# Side-chain replacements in a minibinder against ZapA

The target was the cell division protein ZapA from Synergistota, in a sequence that may represent one domain. Its binding site was a largely hydrophobic helical surface, bordered by charged side chains and a strand region.

Target sequence: MQGEVRRVNVLVGKKTYSILTRLDEQKFKAVLSIVKEAVESVESSVDQEQRLLLGCLKMAYKIEEVTRKLEEALKERA

Starting sequence of the 79-residue minibinder: EEEEEELEELASSLGGEDAAKFFRKKLRKMVKNVLEFILKHIKKGDSSSSEKLISKIINFVDGAMNILEAIFKYIKKNS

In silico complex, binder last:
Amino acid sequence: MQGEVRRVNVLVGKKTYSILTRLDEQKFKAVLSIVKEAVESVESSVDQEQRLLLGCLKMAYKIEEVTRKLEEALKERA
Amino acid sequence: EEEEEELEELASSLGGEDAAKFFRKKLRKMVKNVLEFILKHIKKGDSSSSEKLISKIINFVDGAMNILEAIFKYIKKNS
């Protein structure tokens, strides 16, 4: 369940961003952790915005992989 | 906005293979939208609006998690 809009400062890679969110604290922490991990897996010498792009591509690849596995589970109809 | 509940309702009326296609299409659309947004931002070279980029990525991950949870619930209900 989301709540009121709040402003949060987040460090992603080597930049801090001030963003607005309605996600509850638990969900926001989980989401941010995923984003940070993906972006930080890209070398810090890479331009920050390109790190964001590459991190997002990595997450998209993993989501596609998980989705494919779940689709296989769905095909297990009796 | 009609989130997880709407997704579950639509999927529950489908067989497993059709439900899988439905969820995959939703996720691929979300991936396409966020990547296009990022690429457009980089192409313009405007670093002063990077907060929008981070917000878009966060919303993408949240939305993807909601869809994956809907798939998981559907599988549990049908197994």

The binder met the site mainly through its helices 2 and 3. All structures and binding effects described here were computed, not measured. Each mutant was made from, and compared with, the current lead, initially the starting design.

## 1. A20M/L35G/S47G/I54R

The binder with A20M/L35G/S47G/I54R was predicted to underperform the current lead by a wide margin. It could not be placed reliably on the target, leaving its contacts unknown. Previously, binder Leu35 had rested on target Cys56 and Leu57, and binder Ile54 on target Val12, Tyr17, Ile19 and Leu52. Removing one hydrophobic side chain and charging the other plausibly disrupted both helices' packing.

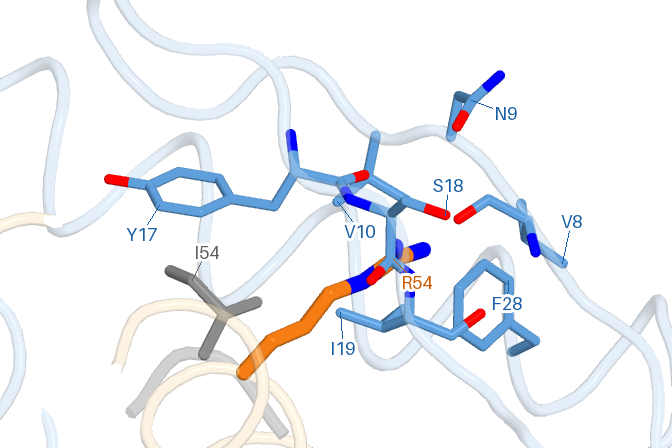
I54R overlaid on the earlier design's pose, with the old side chain gray, the new one orange, and target residues including Tyr17 and Ile19 blue. Dashes in these pictures mark polar contacts in a single prediction; some don't hold up in repeat predictions, and the text doesn't count them.

## 2. L10E/V31I/E51N/I75L

L10E/V31I/E51N/I75L raised predicted affinity. Binder Leu75, late in helix 3, exchanged target Leu70 for Ala73 and Arg77, kept Leu74, and formed a backbone hydrogen bond to Arg77. The larger binder Ile31 reached target Glu64 as well as Ala60. Binder Asn51 gave up broader strand packing but hydrogen-bonded to the backbone of target Ser18, while binder position 10 stayed off the interface. No replacement could be credited alone, and all four were carried forward.

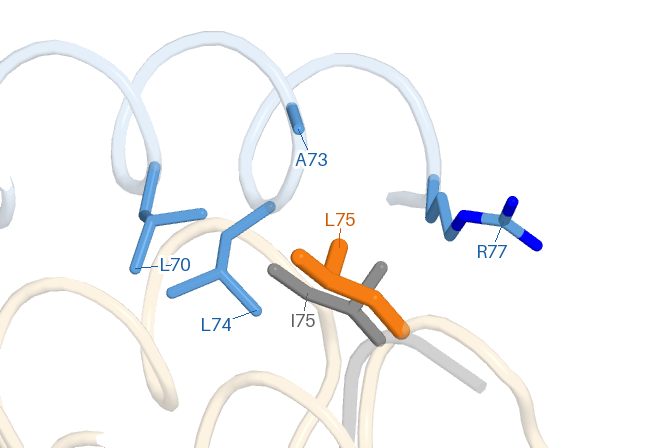
I75L beside target Leu70, Ala73, Leu74 and Arg77.

## 3. L35I/D62A/Y74W

With L35I/D62A/Y74W, modelled binding went up. Binder Ile35 touched target Cys56 in addition to Leu57, and the larger ring of binder Trp74 spanned target Leu74 and Arg77. Binder Ala62 stayed against target Leu23 but lost the aspartate's salt bridge to target Lys27. Added packing may have outweighed that loss, and this mutant became the current lead.

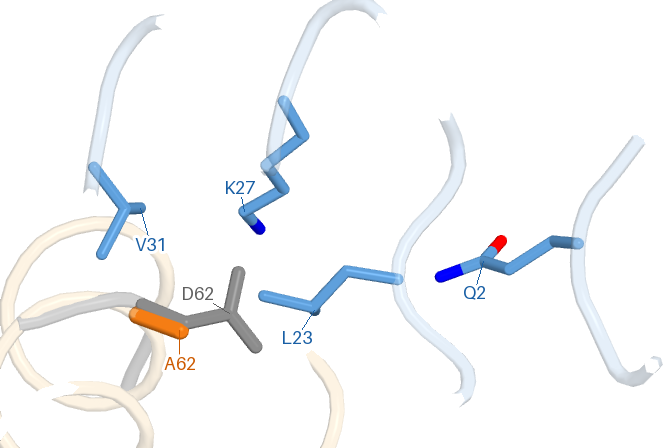
D62A near target Leu23, Lys27 and Val31.

## 4. A19V/S50W/I54V

A19V/S50W/I54V gave what was predicted to be a far poorer binder, and the lead was retained. Binder Trp50 lay against target Tyr17 and Glu49 without serine's hydrogen bond to the latter, and binder His41 also lost its bond to that glutamate. Binder Val54 shifted from target Val12 toward Ile19 and Leu52. A bulky ring may have been ill suited to this small polar network.

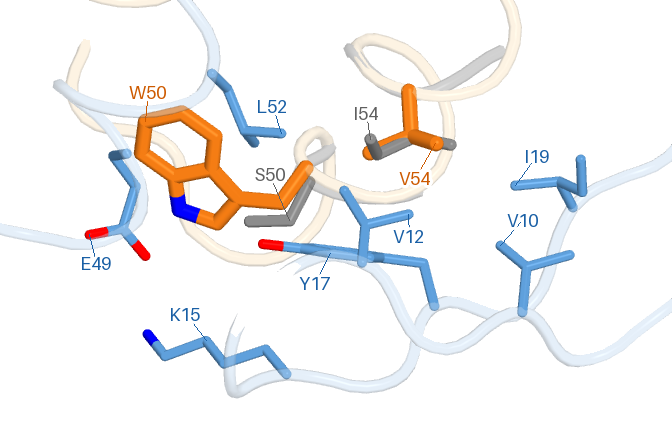
I54V and S50W with target Val12, Tyr17, Glu49 and Leu52.

## 5. F23L/A62K/I71A

Mutant F23L/A62K/I71A was classed as affinity-reducing in the prediction. Binder Ala71 only grazed target Leu70 and Leu74, which isoleucine had covered, and binder Leu23 moved from target Leu74 to Thr67 and Leu70. Binder Lys62 kept the contact with target Leu23. Thinner hydrophobic cover over target Leu74 was a plausible cost.

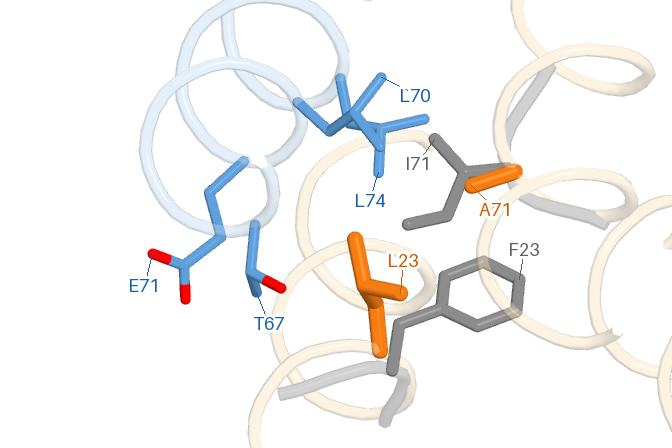
F23L and I71A near target Thr67, Leu70 and Leu74.

## 6. F23Y/R28Y/S55R/L75I

The F23Y/R28Y/S55R/L75I binder fell far short of the current lead in computed binding. Both new tyrosines lacked stable contacts, removing packing on target Leu74 and the salt bridge to target Glu64. Reverting binder position 75 to isoleucine forfeited target Ala73 and Arg77. A new hydrogen bond from binder Arg55 to the backbone of target Leu20 evidently did not compensate.

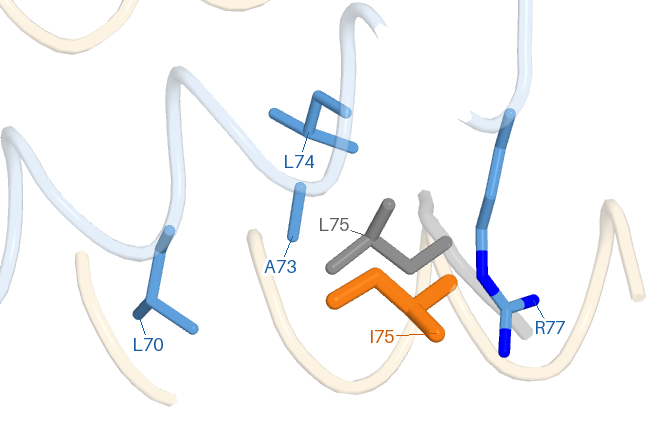
L75I beside target Ala73, Leu74 and Arg77.

## 7. R28K/I42V/S79A

R28K/I42V/S79A lowered predicted affinity. Although still positive, binder Lys28 did not sustain the salt bridge to target Glu64, suggesting that arginine's reach or geometry mattered. The shorter binder Val42 lost target Leu53, while binder position 79 remained marginal.

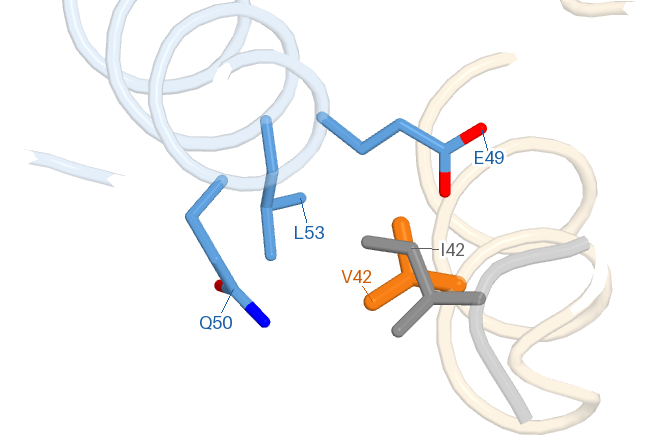
I42V near target Glu49, Gln50 and Leu53.

## 8. L39I/F60G/N66R

When L39I/F60G/N66R was introduced, computed binding went down. Glycine removed the ring of binder Phe60, which had lain across target Cys56, Ala60 and Ile63, and may also have loosened helix 3. Binder Arg66 lost asparagine's hydrogen bond to target Lys27, whereas binder Ile39 preserved packing against target Leu53.

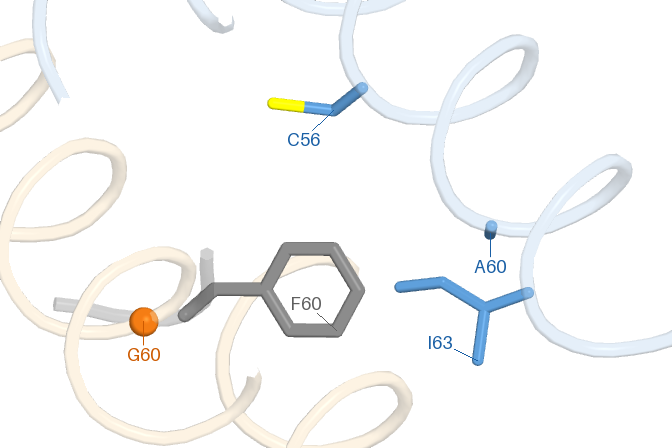
F60G opposite target Cys56, Ala60 and Ile63.

## 9. I35K/N66D/F72L

I35K/N66D/F72L was expected to bind much more weakly than the current lead. Binder Lys35 left target Cys56 and Leu57, a nonpolar patch unsuited to a charge, and neighbouring helix 2 contacts disappeared too. Binder Leu72 no longer reached target Leu70. These losses apparently outweighed a new salt bridge between binder Asp66 and target Lys27.

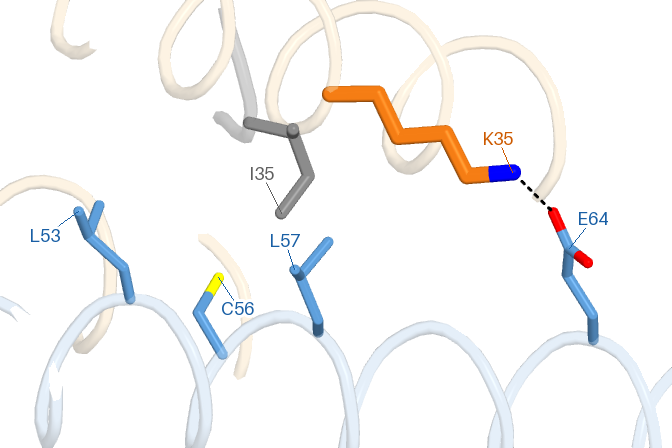
I35K with target Leu53, Cys56 and Leu57.

## 10. I38L/L53F/F60M/N78I

The prediction classed I38L/L53F/F60M/N78I as strongly affinity-reducing. Binder Leu38 and Phe53 kept their predecessors' partners, and binder Ile78 made no lasting contact. Binder Met60 held target Cys56 but not Ala60 or Ile63, while binder Val34 and Ile35 lost target Cys56. A flexible chain seemed a poor substitute for the broad ring.

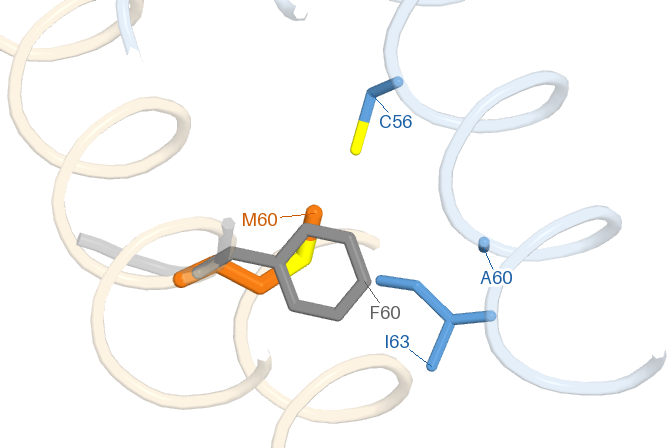
F60M facing target Cys56, Ala60 and Ile63.

## 11. G16I/I42N/V61T/A62E

The binder with G16I/I42N/V61T/A62E was modelled as greatly underperforming the current lead. Binder Asn42 largely withdrew from target Leu53, and binder Thr61 lost target Met59. Binder Glu62 placed a charge against target Leu23 and Val31. Polar groups on these nonpolar surfaces probably cost more than binder Ile16 gained against target Leu74.

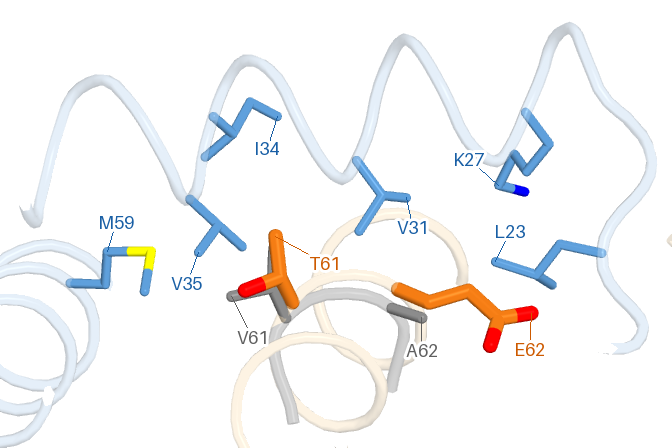
V61T and A62E among target Leu23, Val31, Ile34, Val35 and Met59.

## 12. S50N/F60L/F72L

S50N/F60L/F72L sharply lowered computed affinity. Binder Asn50 remained beside target Tyr17 and Glu49 but lacked serine's hydrogen bond. Binder Leu60 merely brushed target Cys56, and binder Leu72 lost target Leu70. Hydrophobicity alone appeared insufficient to reproduce the contacts of either phenylalanine.

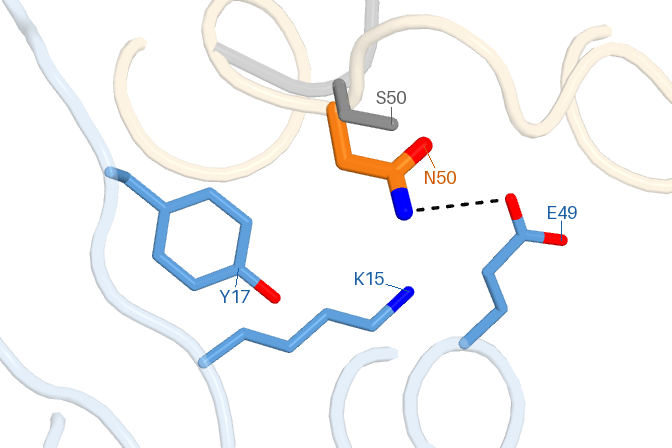
S50N near target Lys15, Tyr17 and Glu49.

## 13. A20S/F23Y/N51D

With A20S/F23Y/N51D, predicted binding fell. Binder Ser20 retained little of alanine's packing against target Glu71, Leu74 and Lys75, and binder Tyr23 lost target Leu74. Binder Asp51 preserved the bond to the backbone of target Ser18, so the added hydroxyls on helix 2 were the more apparent liability.

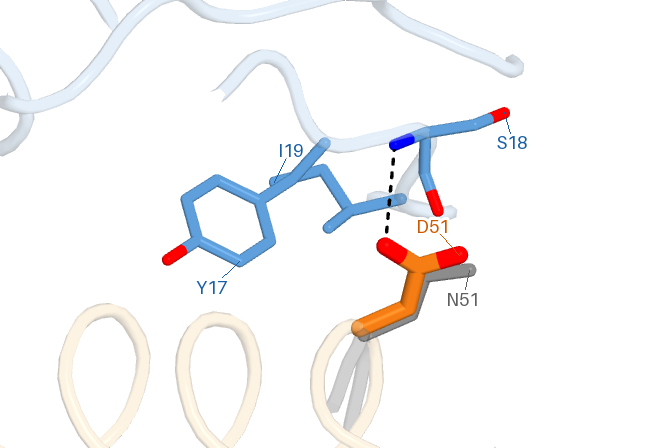
N51D alongside target Tyr17, Ser18 and Ile19.

## 14. E3R/I42T/S50D/I58F

E3R/I42T/S50D/I58F was predicted to be a poorer binder than the current lead. Binder Phe58 added target Ile19, Leu23 and Leu32 to its contacts, and binder Arg3 hydrogen-bonded to target Gln2. However, binder Asp50 left target Tyr17 and Glu49, possibly through charge repulsion, and binder Thr42 scarcely reached target Leu53. Other helix 2 packing was also lost.

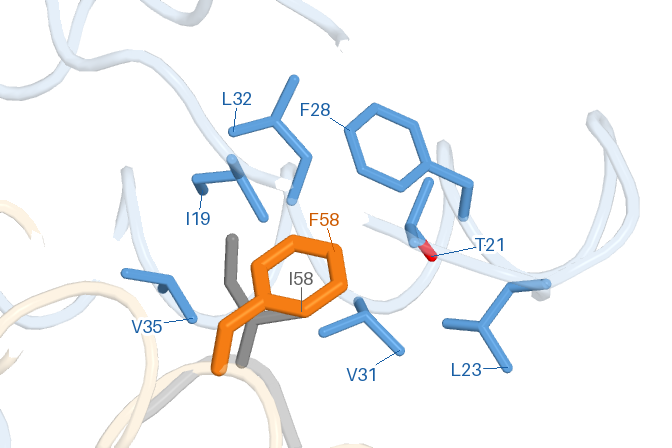
I58F among target Ile19, Leu23, Phe28, Val31 and Leu32.

## 15. E36K/H41E/N51Q/K77L

Mutant E36K/H41E/N51Q/K77L was computed to be affinity-reducing. Binder Glu41 lost histidine's hydrogen bond to target Glu49, as expected when an acid replaces a donor. Binder Gln51 still bonded to the backbone of target Ser18. Binder positions 36 and 77 stayed off the interface, though indirect effects could not be excluded.

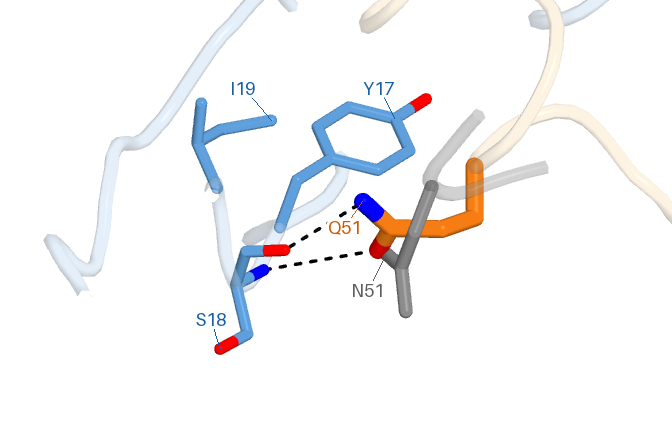
N51Q beside target Tyr17, Ser18 and Ile19.

## 16. F23N/L27M/F60M/L75R

The F23N/L27M/F60M/L75R binder trailed far behind the current lead in predicted binding. Every replacement shed target contacts: Leu74 for F23N, Thr67 for L27M, Ala60 and Ile63 for F60M, and Ala73 and Arg77 for L75R. Repulsion between binder Arg75 and target Arg77 may have compounded the reduced packing.

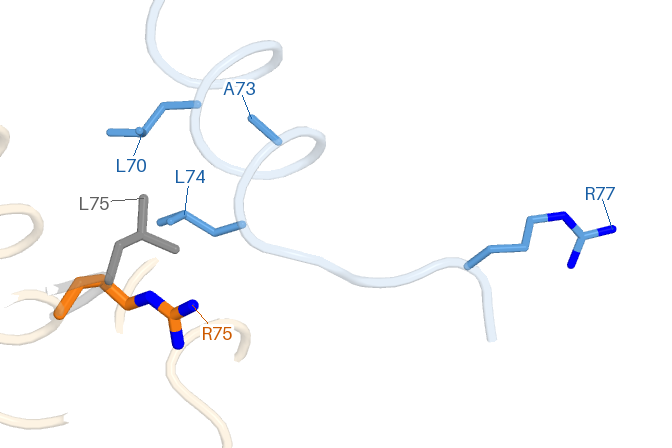
L75R near target Ala73, Leu74 and Arg77.

## 17. I38H/I54L/F72D

I38H/I54L/F72D reduced modelled affinity. Binder His38 added target Leu52, and binder Leu54 added target Ile19, but binder Asp72 lost target Leu70. Binder Ile35 and Leu39 also lost contacts, suggesting that a polar ring fitted poorly in the hydrophobic face of helix 2.

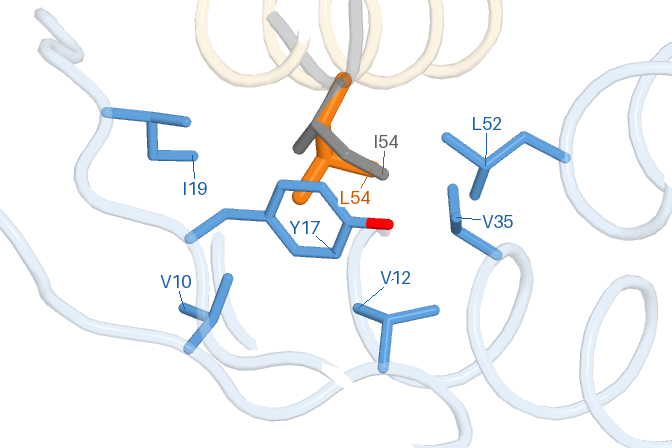
I54L with target Val12, Tyr17 and Ile19.

## 18. F23M/M65W/S79Q

With F23M/M65W/S79Q, expected binding dropped steeply. Binder Trp65 gained packing against target Lys27, Ala30 and Ile34, and binder Gln79 stayed peripheral. Binder Met23 and Ile71 both lost target Leu74, while binder Trp74 lost target Arg77. These mixed changes did not clearly explain the size of the drop.

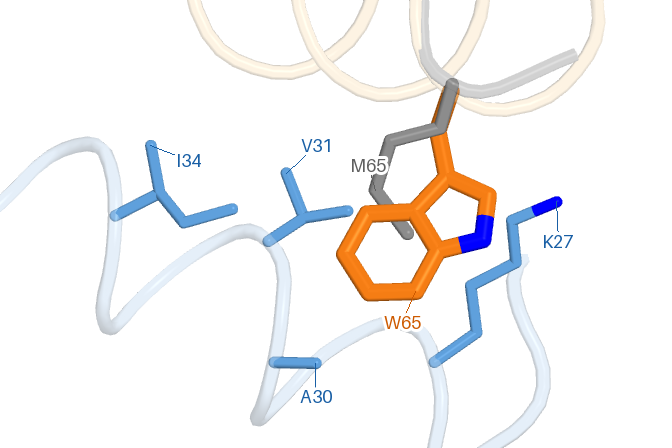
M65W against target Lys27, Ala30, Val31 and Ile34.

## Final design and the preferences of the site

The best design was mutant 3, which carried L10E/V31I/L35I/E51N/D62A/Y74W/I75L and was predicted to bind far better than the starting design.

Final sequence: EEEEEELEEEASSLGGEDAAKFFRKKLRKMIKNVIEFILKHIKKGDSSSSNKLISKIINFVAGAMNILEAIFKWLKKNS

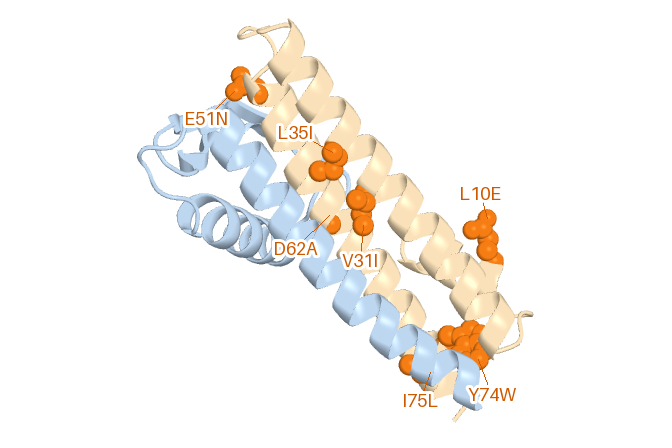
The final complex, with the target pale blue, the binder pale orange, and side chains that differ from the start as orange spheres.

Because replacements were always grouped, preferences at single positions remained inferences. The predictions favored a continuous hydrophobic binder face. On helix 2, aliphatic Ile31, Val34, Ile35, Ile38, Leu39 and Ile42 covered the target from Leu53 to Ala60. On helix 3, Ile54, Ile57, Ile58 and Val61 covered the adjoining surface, with an aromatic ring preferred at position 60. Around target Leu70, Leu74 and Arg77, the favored binder residues were a small Ala20, aromatic Phe23, Phe72 and Trp74, and aliphatic Ile71 and Leu75.

At the edges, the predictions favored specific polar pairs: binder His41 and Ser50 with target Glu49, binder Arg24 and Arg28 with target Glu71 and Glu64 respectively, and binder Asn51 with the backbone of target Ser18. A salt bridge to target Lys27 was dispensable. They disfavored mutants that put glycine or polar groups in the hydrophobic face, replaced its phenylalanines, set acids beside target Glu49, or gained local contacts at the expense of packing along helix 2.